Designing a nanobody against a clostridial iron-only hydrogenase system regulator

The target, an iron-only hydrogenase system regulator from Clostridia: MNIYVMGISVEKRSEFGPKVQEILTRHGDRIIARFGIHDAENGSGLITLNVRGEEKFMEELAEELSAIPTVTVKYMSLK

The starting nanobody: QVQLQQSGGGLVQAGGSLRLSCAASGRTSSIVSVGWFRQAPGKEREFVGGIWLRSGRTTYADSVRGRFTISRDDAKATVYLQMNSLKPEDTAVYYCATASSYTPLNSESQYDIWGQGTQVTVSS

The two are predicted to dock like this:
């Protein structure tokens, strides 16, 4: 069992942000914390998560999120 | 650092096949995806197909779906583009590229490291 930090960038937040949030809500059992910042001037957003799980889950989540246009995902293990 | 070495191009008749290779060296453990792009004379570079290295899932442009297949050999740190049923319209310089962040496979600007390009010429 590991704790990860995941960063999610969304450039067209109003258009694609809801789909990102839908995916995150489906995995809410794994998400310990969710913190969002939006850049109103550029219409973009950054979501930072603490996620409890295994590497395979993180890979699958990252791939699912990154299938959404403009979304970039990166994660790292903390422990 | 990651370096990419491409090989496998050349001249082939319509209906033929070619396999392109994209071999990675250096700090390859950070790579999460490989994309294939092509640029024909006088045209903009376009997405051909891509692969998530860990899951093996692939995506292809509509123009090549069903004819091109991306595969990998993890032991050789190499990704292949198998091109079947080639058409004169497939004539282009083909590029492979790698990304270290999860982004849409067709998002050209998000790829960090690019191969040198391989010419593929399909004669009618």
């Amino acid at each position: 069992m590991n704790i990860y930090v995941m960063g999610i960038s969304v450039e067209k937040r109003s258009e694609f942000g809801p789909k990102v949030q839908e995916i995150l809500t489906r995995h809410g059992d794994r998400i310990i914390a969710r913190f969002g910042i939006h850049d109103a001037e550029n219409g973009s957003g950054l979501i930072t998560l603490n996620v409890r799980g295994e590497e395979k889950f993180m890979e699958e989540l990252a791939e699912e999120l990154s299938a959404i246009p403009t979304v970039t995902v990166k994660y790292m293990s903390l422990k | 650092q990651v370096q990419l070495q491409q090989s496998g191009g050349g001249l082939v008749q319509a209906g033929g096949s070619l396999r392109l290779s994209c071999a990675a060296s250096g700090r390859t453990s950070s790579i999460v995806s490989v994309g294939w792009f092509r640029q024909a004379p006088g045209k903009e570079r376009e997405f051909v197909g891509g692969i998530w290295l860990r899951s093996g899932r692939t995506t292809y442009a509509d123009s090549v779906r069903g004819r091109f297949t991306i595969s990998r050999d993890d032991a050789k740190a190499t990704v292949y583009l198998q091109m079947n049923s080639l058409k004169p319209e497939d004539t282009a310089v083909y590029y492979c590229a790698t990304a270290s962040s999860y982004t849409p496979l067709n998002s050209e600007s998000q790829y960090d490291i690019w191969g040198q390009g391989t010419q593929v010429t399909v004669s009618s």

The site spans a target helix and strand. In the binder's CDR2 loop, Arg54 forms salt bridges with target Glu55 and Glu59, while Trp52, Ser55 and Arg57 gather around target Glu63. In CDR3, Tyr102 lies against target Ala62, Glu63, Val73 and Tyr75, sharing a backbone hydrogen bond with Val73. Numbering runs sequentially along each chain.

All structures and binding outcomes here are computed predictions, not measurements. Each candidate makes substitutions in the working design, the best binder so far, and is compared with it. Substitutions carry forward only where stated.

Does Thr103 to Tyr make the binder stick better?

Result: No, predicted binding is worse. Threonine rests against target Thr72, whereas the tyrosine variant cannot be placed reliably. The ring may be too bulky here.

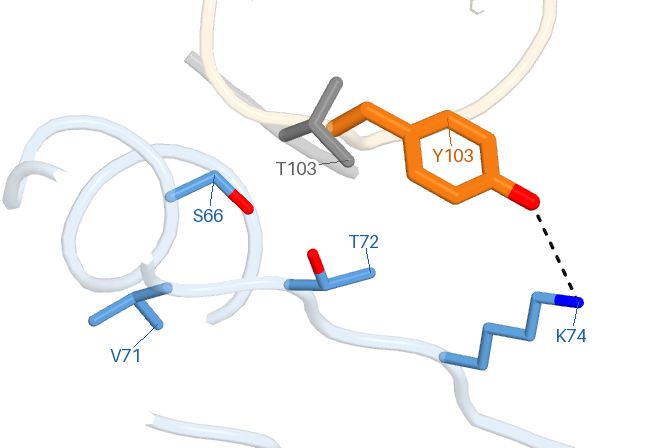
Thr103 to Tyr near target Ser66 and Thr72, with the old side chain gray, the new one orange and target residues blue. In every panel, a dashed line is a polar contact in that particular model; the text follows the consensus of the predictions, so the two can differ.

Is Thr103 to Ser with Pro104 to Val better, worse or the same?

Result: About the same, as modelled. Serine keeps the contact with target Thr72, and valine trades proline's packing against target Ser66 for a backbone hydrogen bond. Binder Gln110 also gains a hydrogen bond to target Thr72, without net benefit.

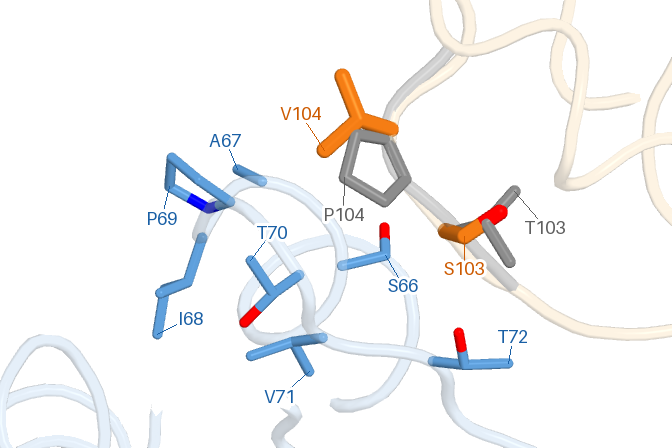
Thr103 to Ser and Pro104 to Val near target Ser66 and Thr72.

Tighter or looser binding after Tyr102 to Asp?

Result: Far looser, in the prediction. Tyrosine spans the helix and strand, but aspartate yields no dependable arrangement. A short, negative side chain probably fills this space poorly and repels target Glu63.

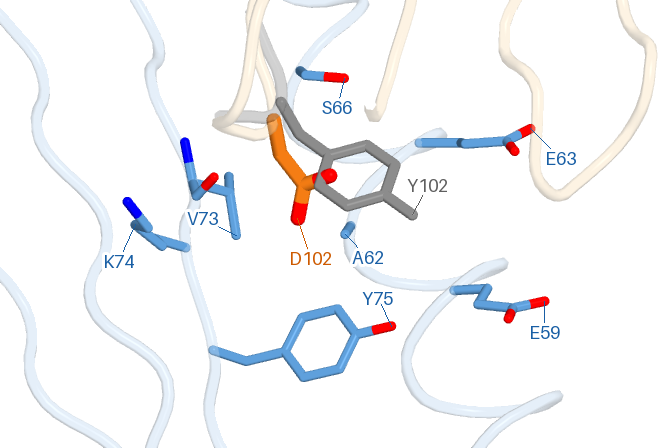
Tyr102 to Asp, overlaid on the earlier pose, near target Glu63 and Tyr75.

Is Ser107 to Ala a gain or a loss?

Result: Seemingly a wash for predicted binding. Neither residue holds a lasting contact with the target, so the hydroxyl appears dispensable.

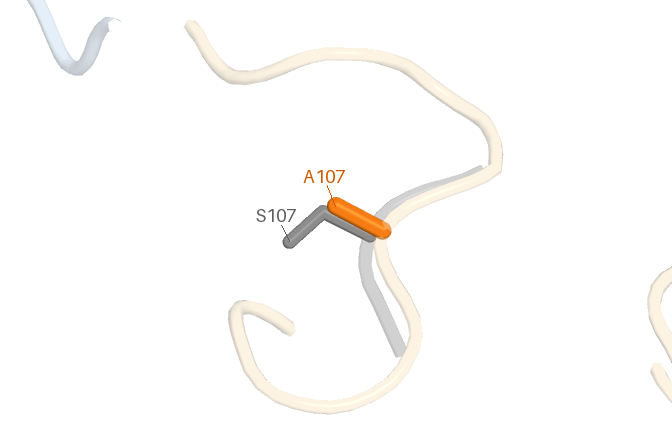
Ser107 to Ala, with no target residue close enough to draw.

Does Tyr102 to Phe with Pro104 to Asn tighten or loosen the modelled complex?

Result: It loosens the complex. With the variant's placement uncertain, neither the ring's contacts nor proline's former contact with target Ser66 can be followed. Losing proline's rigidity may matter, but this pair cannot separate the two effects.

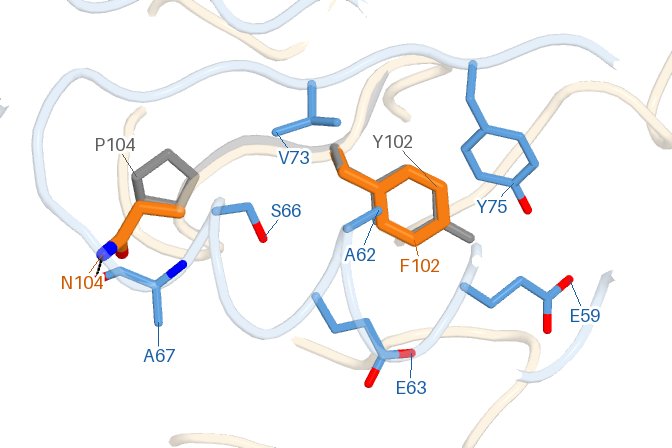
Tyr102 to Phe and Pro104 to Asn near target Ser66 and Tyr75.

Is Ser100 to Gln with Tyr102 to Gln a neutral change?

Result: No, it is predicted to be highly detrimental. Ser100 only grazes target Lys74, while Tyr102 packs broadly, and the variant has no reliable fit. Losing the ring is a plausible cause, though not an isolated one.

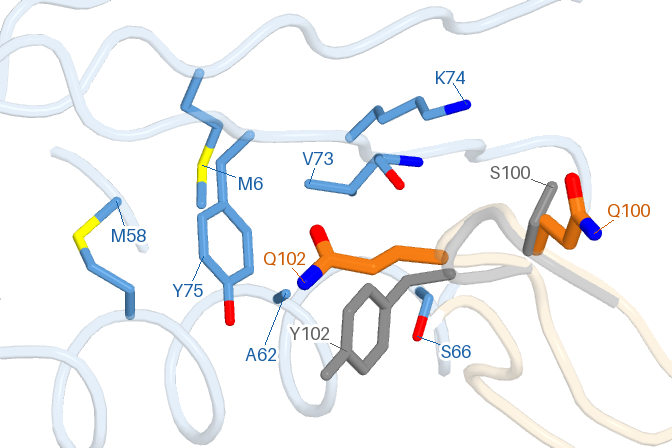
Ser100 to Gln and Tyr102 to Gln, overlaid on the earlier pose, near target Lys74 and Tyr75.

Does Trp52 to Phe improve the binder's hold?

Result: No, predicted binding stays roughly where it was. The smaller ring loses contact with target Ser66 but still lies against Glu63, which seems sufficient.

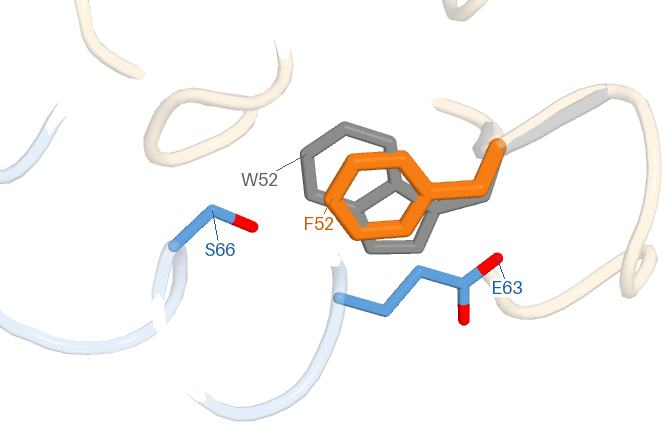
Trp52 to Phe beside target Glu63 and Ser66.

Is Leu53 to Trp with Gln110 to Lys better, worse or the same?

Result: Better, as modelled, and both substitutions join the working design. Position 53 has no stable target contact before or after. Gln110 brushes target Thr72, and lysine lightly reaches target Glu11 as well. Attraction between opposite charges may help, though neither substitution can take sole credit.

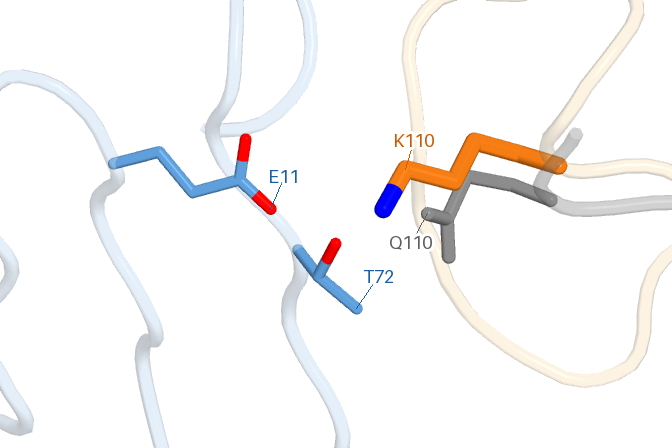
Gln110 to Lys near target Glu11 and Thr72.

Tighter or looser after Tyr102 to Thr?

Result: Far looser, by prediction. The tyrosine's contacts give way to an unresolved placement. Threonine is probably too short to cover the surface between target Ala62 and Tyr75.

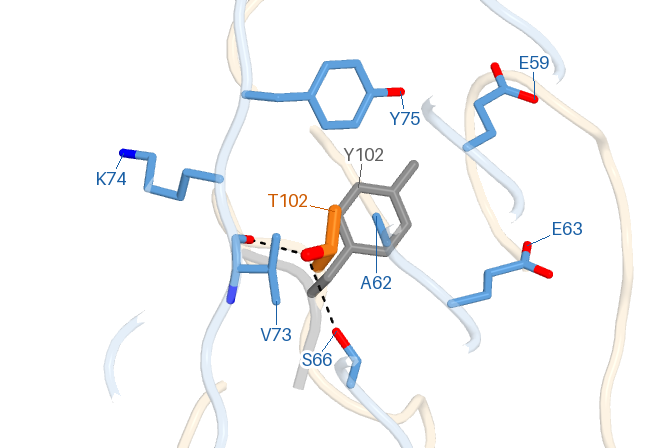
Tyr102 to Thr near target Ala62, Val73 and Tyr75.

Is Trp52 to Met with Ser55 to Trp a gain or a loss?

Result: A large predicted loss. Trp52 lies against target Glu63 and binder Ser55 hydrogen-bonds to it, but the variant finds no convincing position. Removing one ring and putting another in place of a small hydrogen-bond donor may disrupt this cluster.

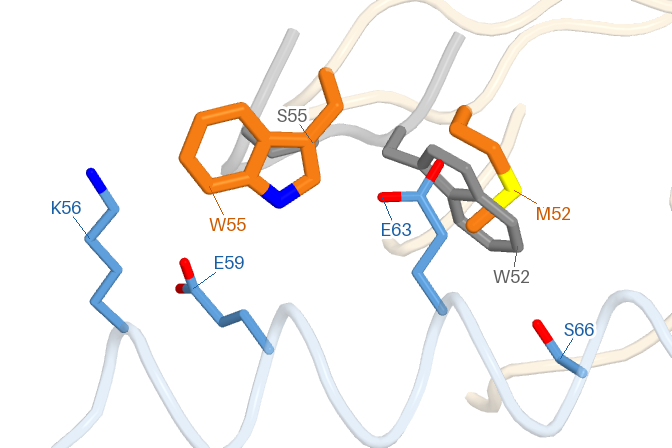
Trp52 to Met and Ser55 to Trp near target Glu59 and Glu63.

In the model, does Ser101 to Leu with Lys110 to Val tighten or loosen the complex?

Result: It loosens it greatly. Leucine keeps serine's contact with target Lys74 and adds Thr72, while valine loses lysine's light contacts with target Glu11 and Thr72. Lost charge or added bulk could matter, but the contacts hardly explain so large a drop.

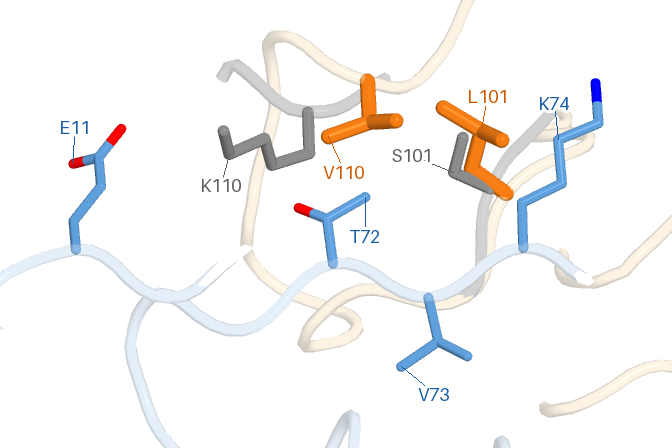
Ser101 to Leu and Lys110 to Val near target Glu11, Thr72 and Lys74.

Is Trp52 to Arg with Thr103 to Gly neutral for binding?

Result: No, the computed effect is severely detrimental. The original residues rest on target Glu63 and Thr72 respectively, and their replacements cannot be located with confidence. Adding positive charge beside an acidic helix is apparently no guarantee of improvement.

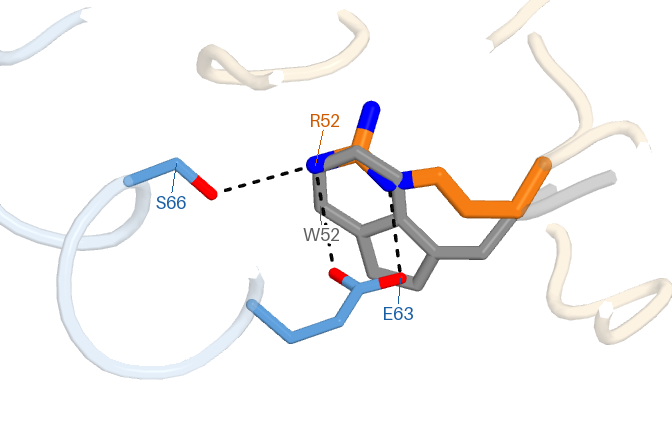
Trp52 to Arg beside target Glu63 and Ser66.

Does Thr103 to Ile make the binder stick better?

Result: Yes, predicted binding improves greatly, and Ile103 enters the working design. Where threonine leans on target Thr72, isoleucine only skims Ser66, Val71 and Thr72. However, binder Pro104 now meets target Pro69, and binder Lys110 meets target Thr70. The branched, nonpolar side chain may seat the surrounding loop better.

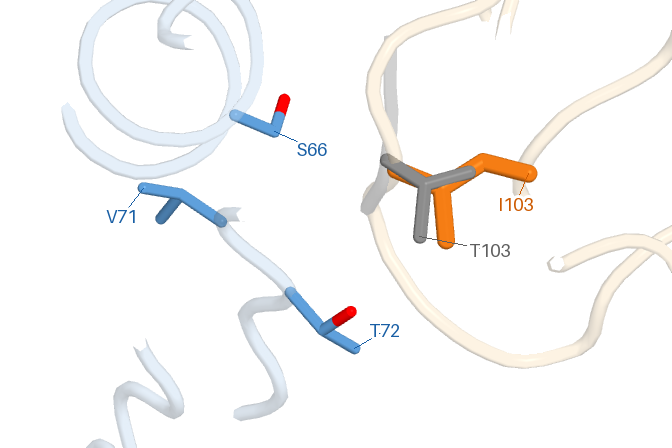
Thr103 to Ile near target Ser66, Val71 and Thr72.

Is Ser33 to Ala with Lys110 to Asn better, worse or the same?

Result: Worse, as predicted. Position 33, in CDR1, makes no persistent target contact either way. Lys110 in the working design forms a salt bridge with target Glu11 and rests on Thr70, whereas asparagine merely grazes Thr72. That loss probably outweighs binder Ile103's closer contact with target Thr72, though the substitutions are not tested separately.

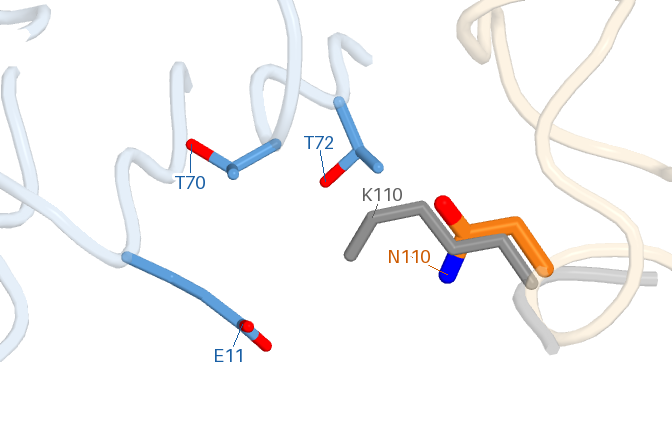
Lys110 to Asn near target Glu11, Thr70 and Thr72.

Tighter or looser after Ile103 to Gly?

Result: Looser, in the model. Isoleucine's light contacts give way to a backbone hydrogen bond to target Ser66, which binder Trp52 now also touches. Yet binder Pro104 and Lys110 lose their packing against target Pro69 and Thr70, supporting the idea that isoleucine positions the loop.

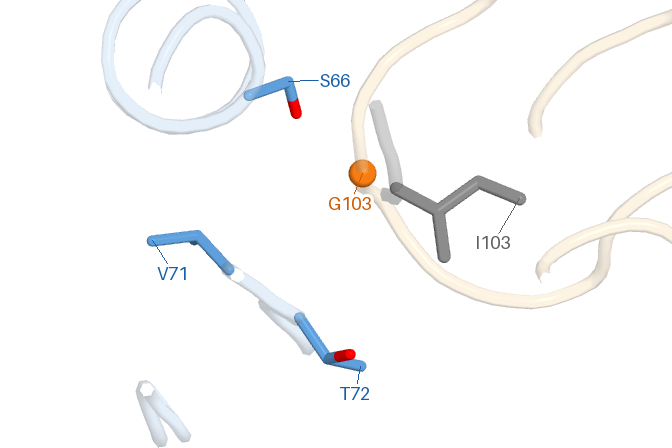
Ile103 to Gly near target Ser66, Val71 and Thr72.

Is Ser100 to Thr with Tyr102 to Phe a gain or a loss?

Result: Seemingly neither, by prediction. Position 100 still brushes target Lys74, and phenylalanine reproduces tyrosine's packing and backbone bond, so the hydroxyl looks unnecessary. This points to Asn104 in the earlier phenylalanine candidate's decline, although the working design has since changed.

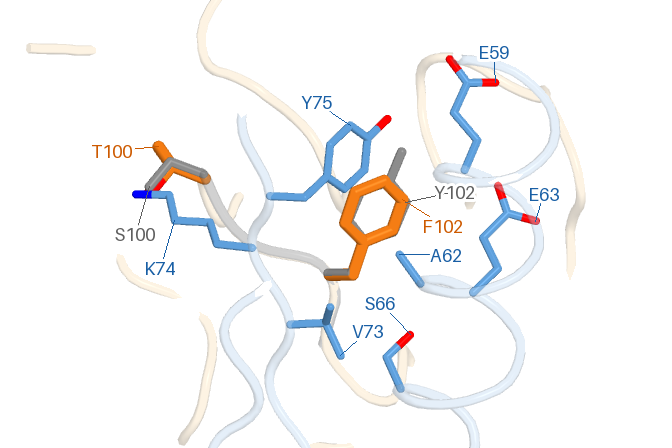
Ser100 to Thr and Tyr102 to Phe near target Ala62, Lys74 and Tyr75.

Does Tyr102 to His with Lys110 to Arg tighten or loosen the modelled complex?

Result: It loosens the complex. Histidine keeps the backbone bond and the contacts with target Ala62 and Glu63, and adds a hydrogen bond to Glu59, but no longer packs against Val73 or Tyr75. Arginine stays on target Thr70 and bonds to its backbone, but lacks the Glu11 salt bridge. Either loss could be responsible.

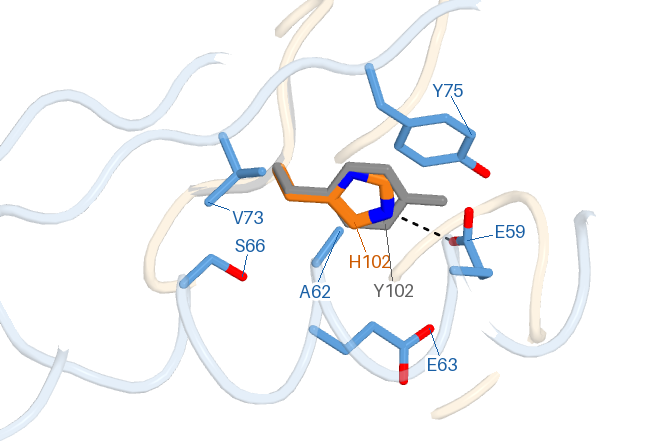
Tyr102 to His near target Glu59, Val73 and Tyr75.

Is Tyr102 to Asn a neutral change?

Result: No, it is expected to be highly detrimental. Tyrosine's fit across helix and strand is replaced by no trustworthy arrangement. Since uncharged asparagine and threonine fare badly, as aspartate does, the missing ring is a likelier explanation than charge alone.

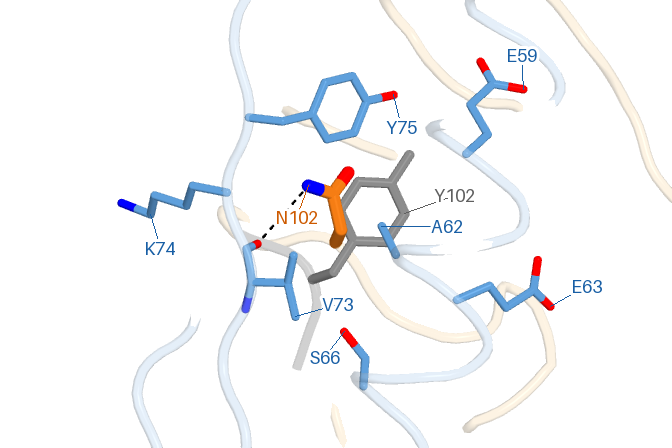
Tyr102 to Asn near target Ala62, Glu63 and Tyr75.

The best design overall: QVQLQQSGGGLVQAGGSLRLSCAASGRTSSIVSVGWFRQAPGKEREFVGGIWWRSGRTTYADSVRGRFTISRDDAKATVYLQMNSLKPEDTAVYYCATASSYIPLNSESKYDIWGQGTQVTVSS

It carries Leu53 to Trp, Thr103 to Ile and Gln110 to Lys. It is predicted to bind far better than the starting nanobody, with moderate confidence in the modelled interface.

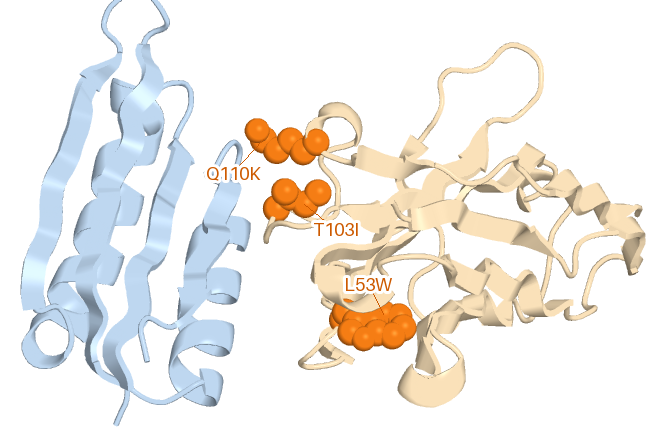
The whole final complex, with the target pale blue, the binder pale orange and side chains that differ from the start as orange spheres.

What does this target want from a binder? In CDR3, the predictions favor tyrosine or phenylalanine at 102, spanning helix and strand with its backbone bonded to target Val73. They favor isoleucine at 103, beside a proline that meets target Ser66 and Pro69, and probably lysine at 110 to reach target Glu11. Whether Trp53 contributes is unresolved.

In CDR2, the favored design meets the acidic helix with an aromatic ring at 52, a small hydrogen-bond donor at 55, and arginines at 54 and 57, whose salt bridges are never tested by substitution. The predictions argue against small or polar replacements for the ring at 102, and against glycine or tyrosine at 103. Less certainly, since the evidence comes from paired substitutions, they discourage extra bulk at 55 or 101, asparagine at 104, and giving up the ring at 52 or the lysine at 110.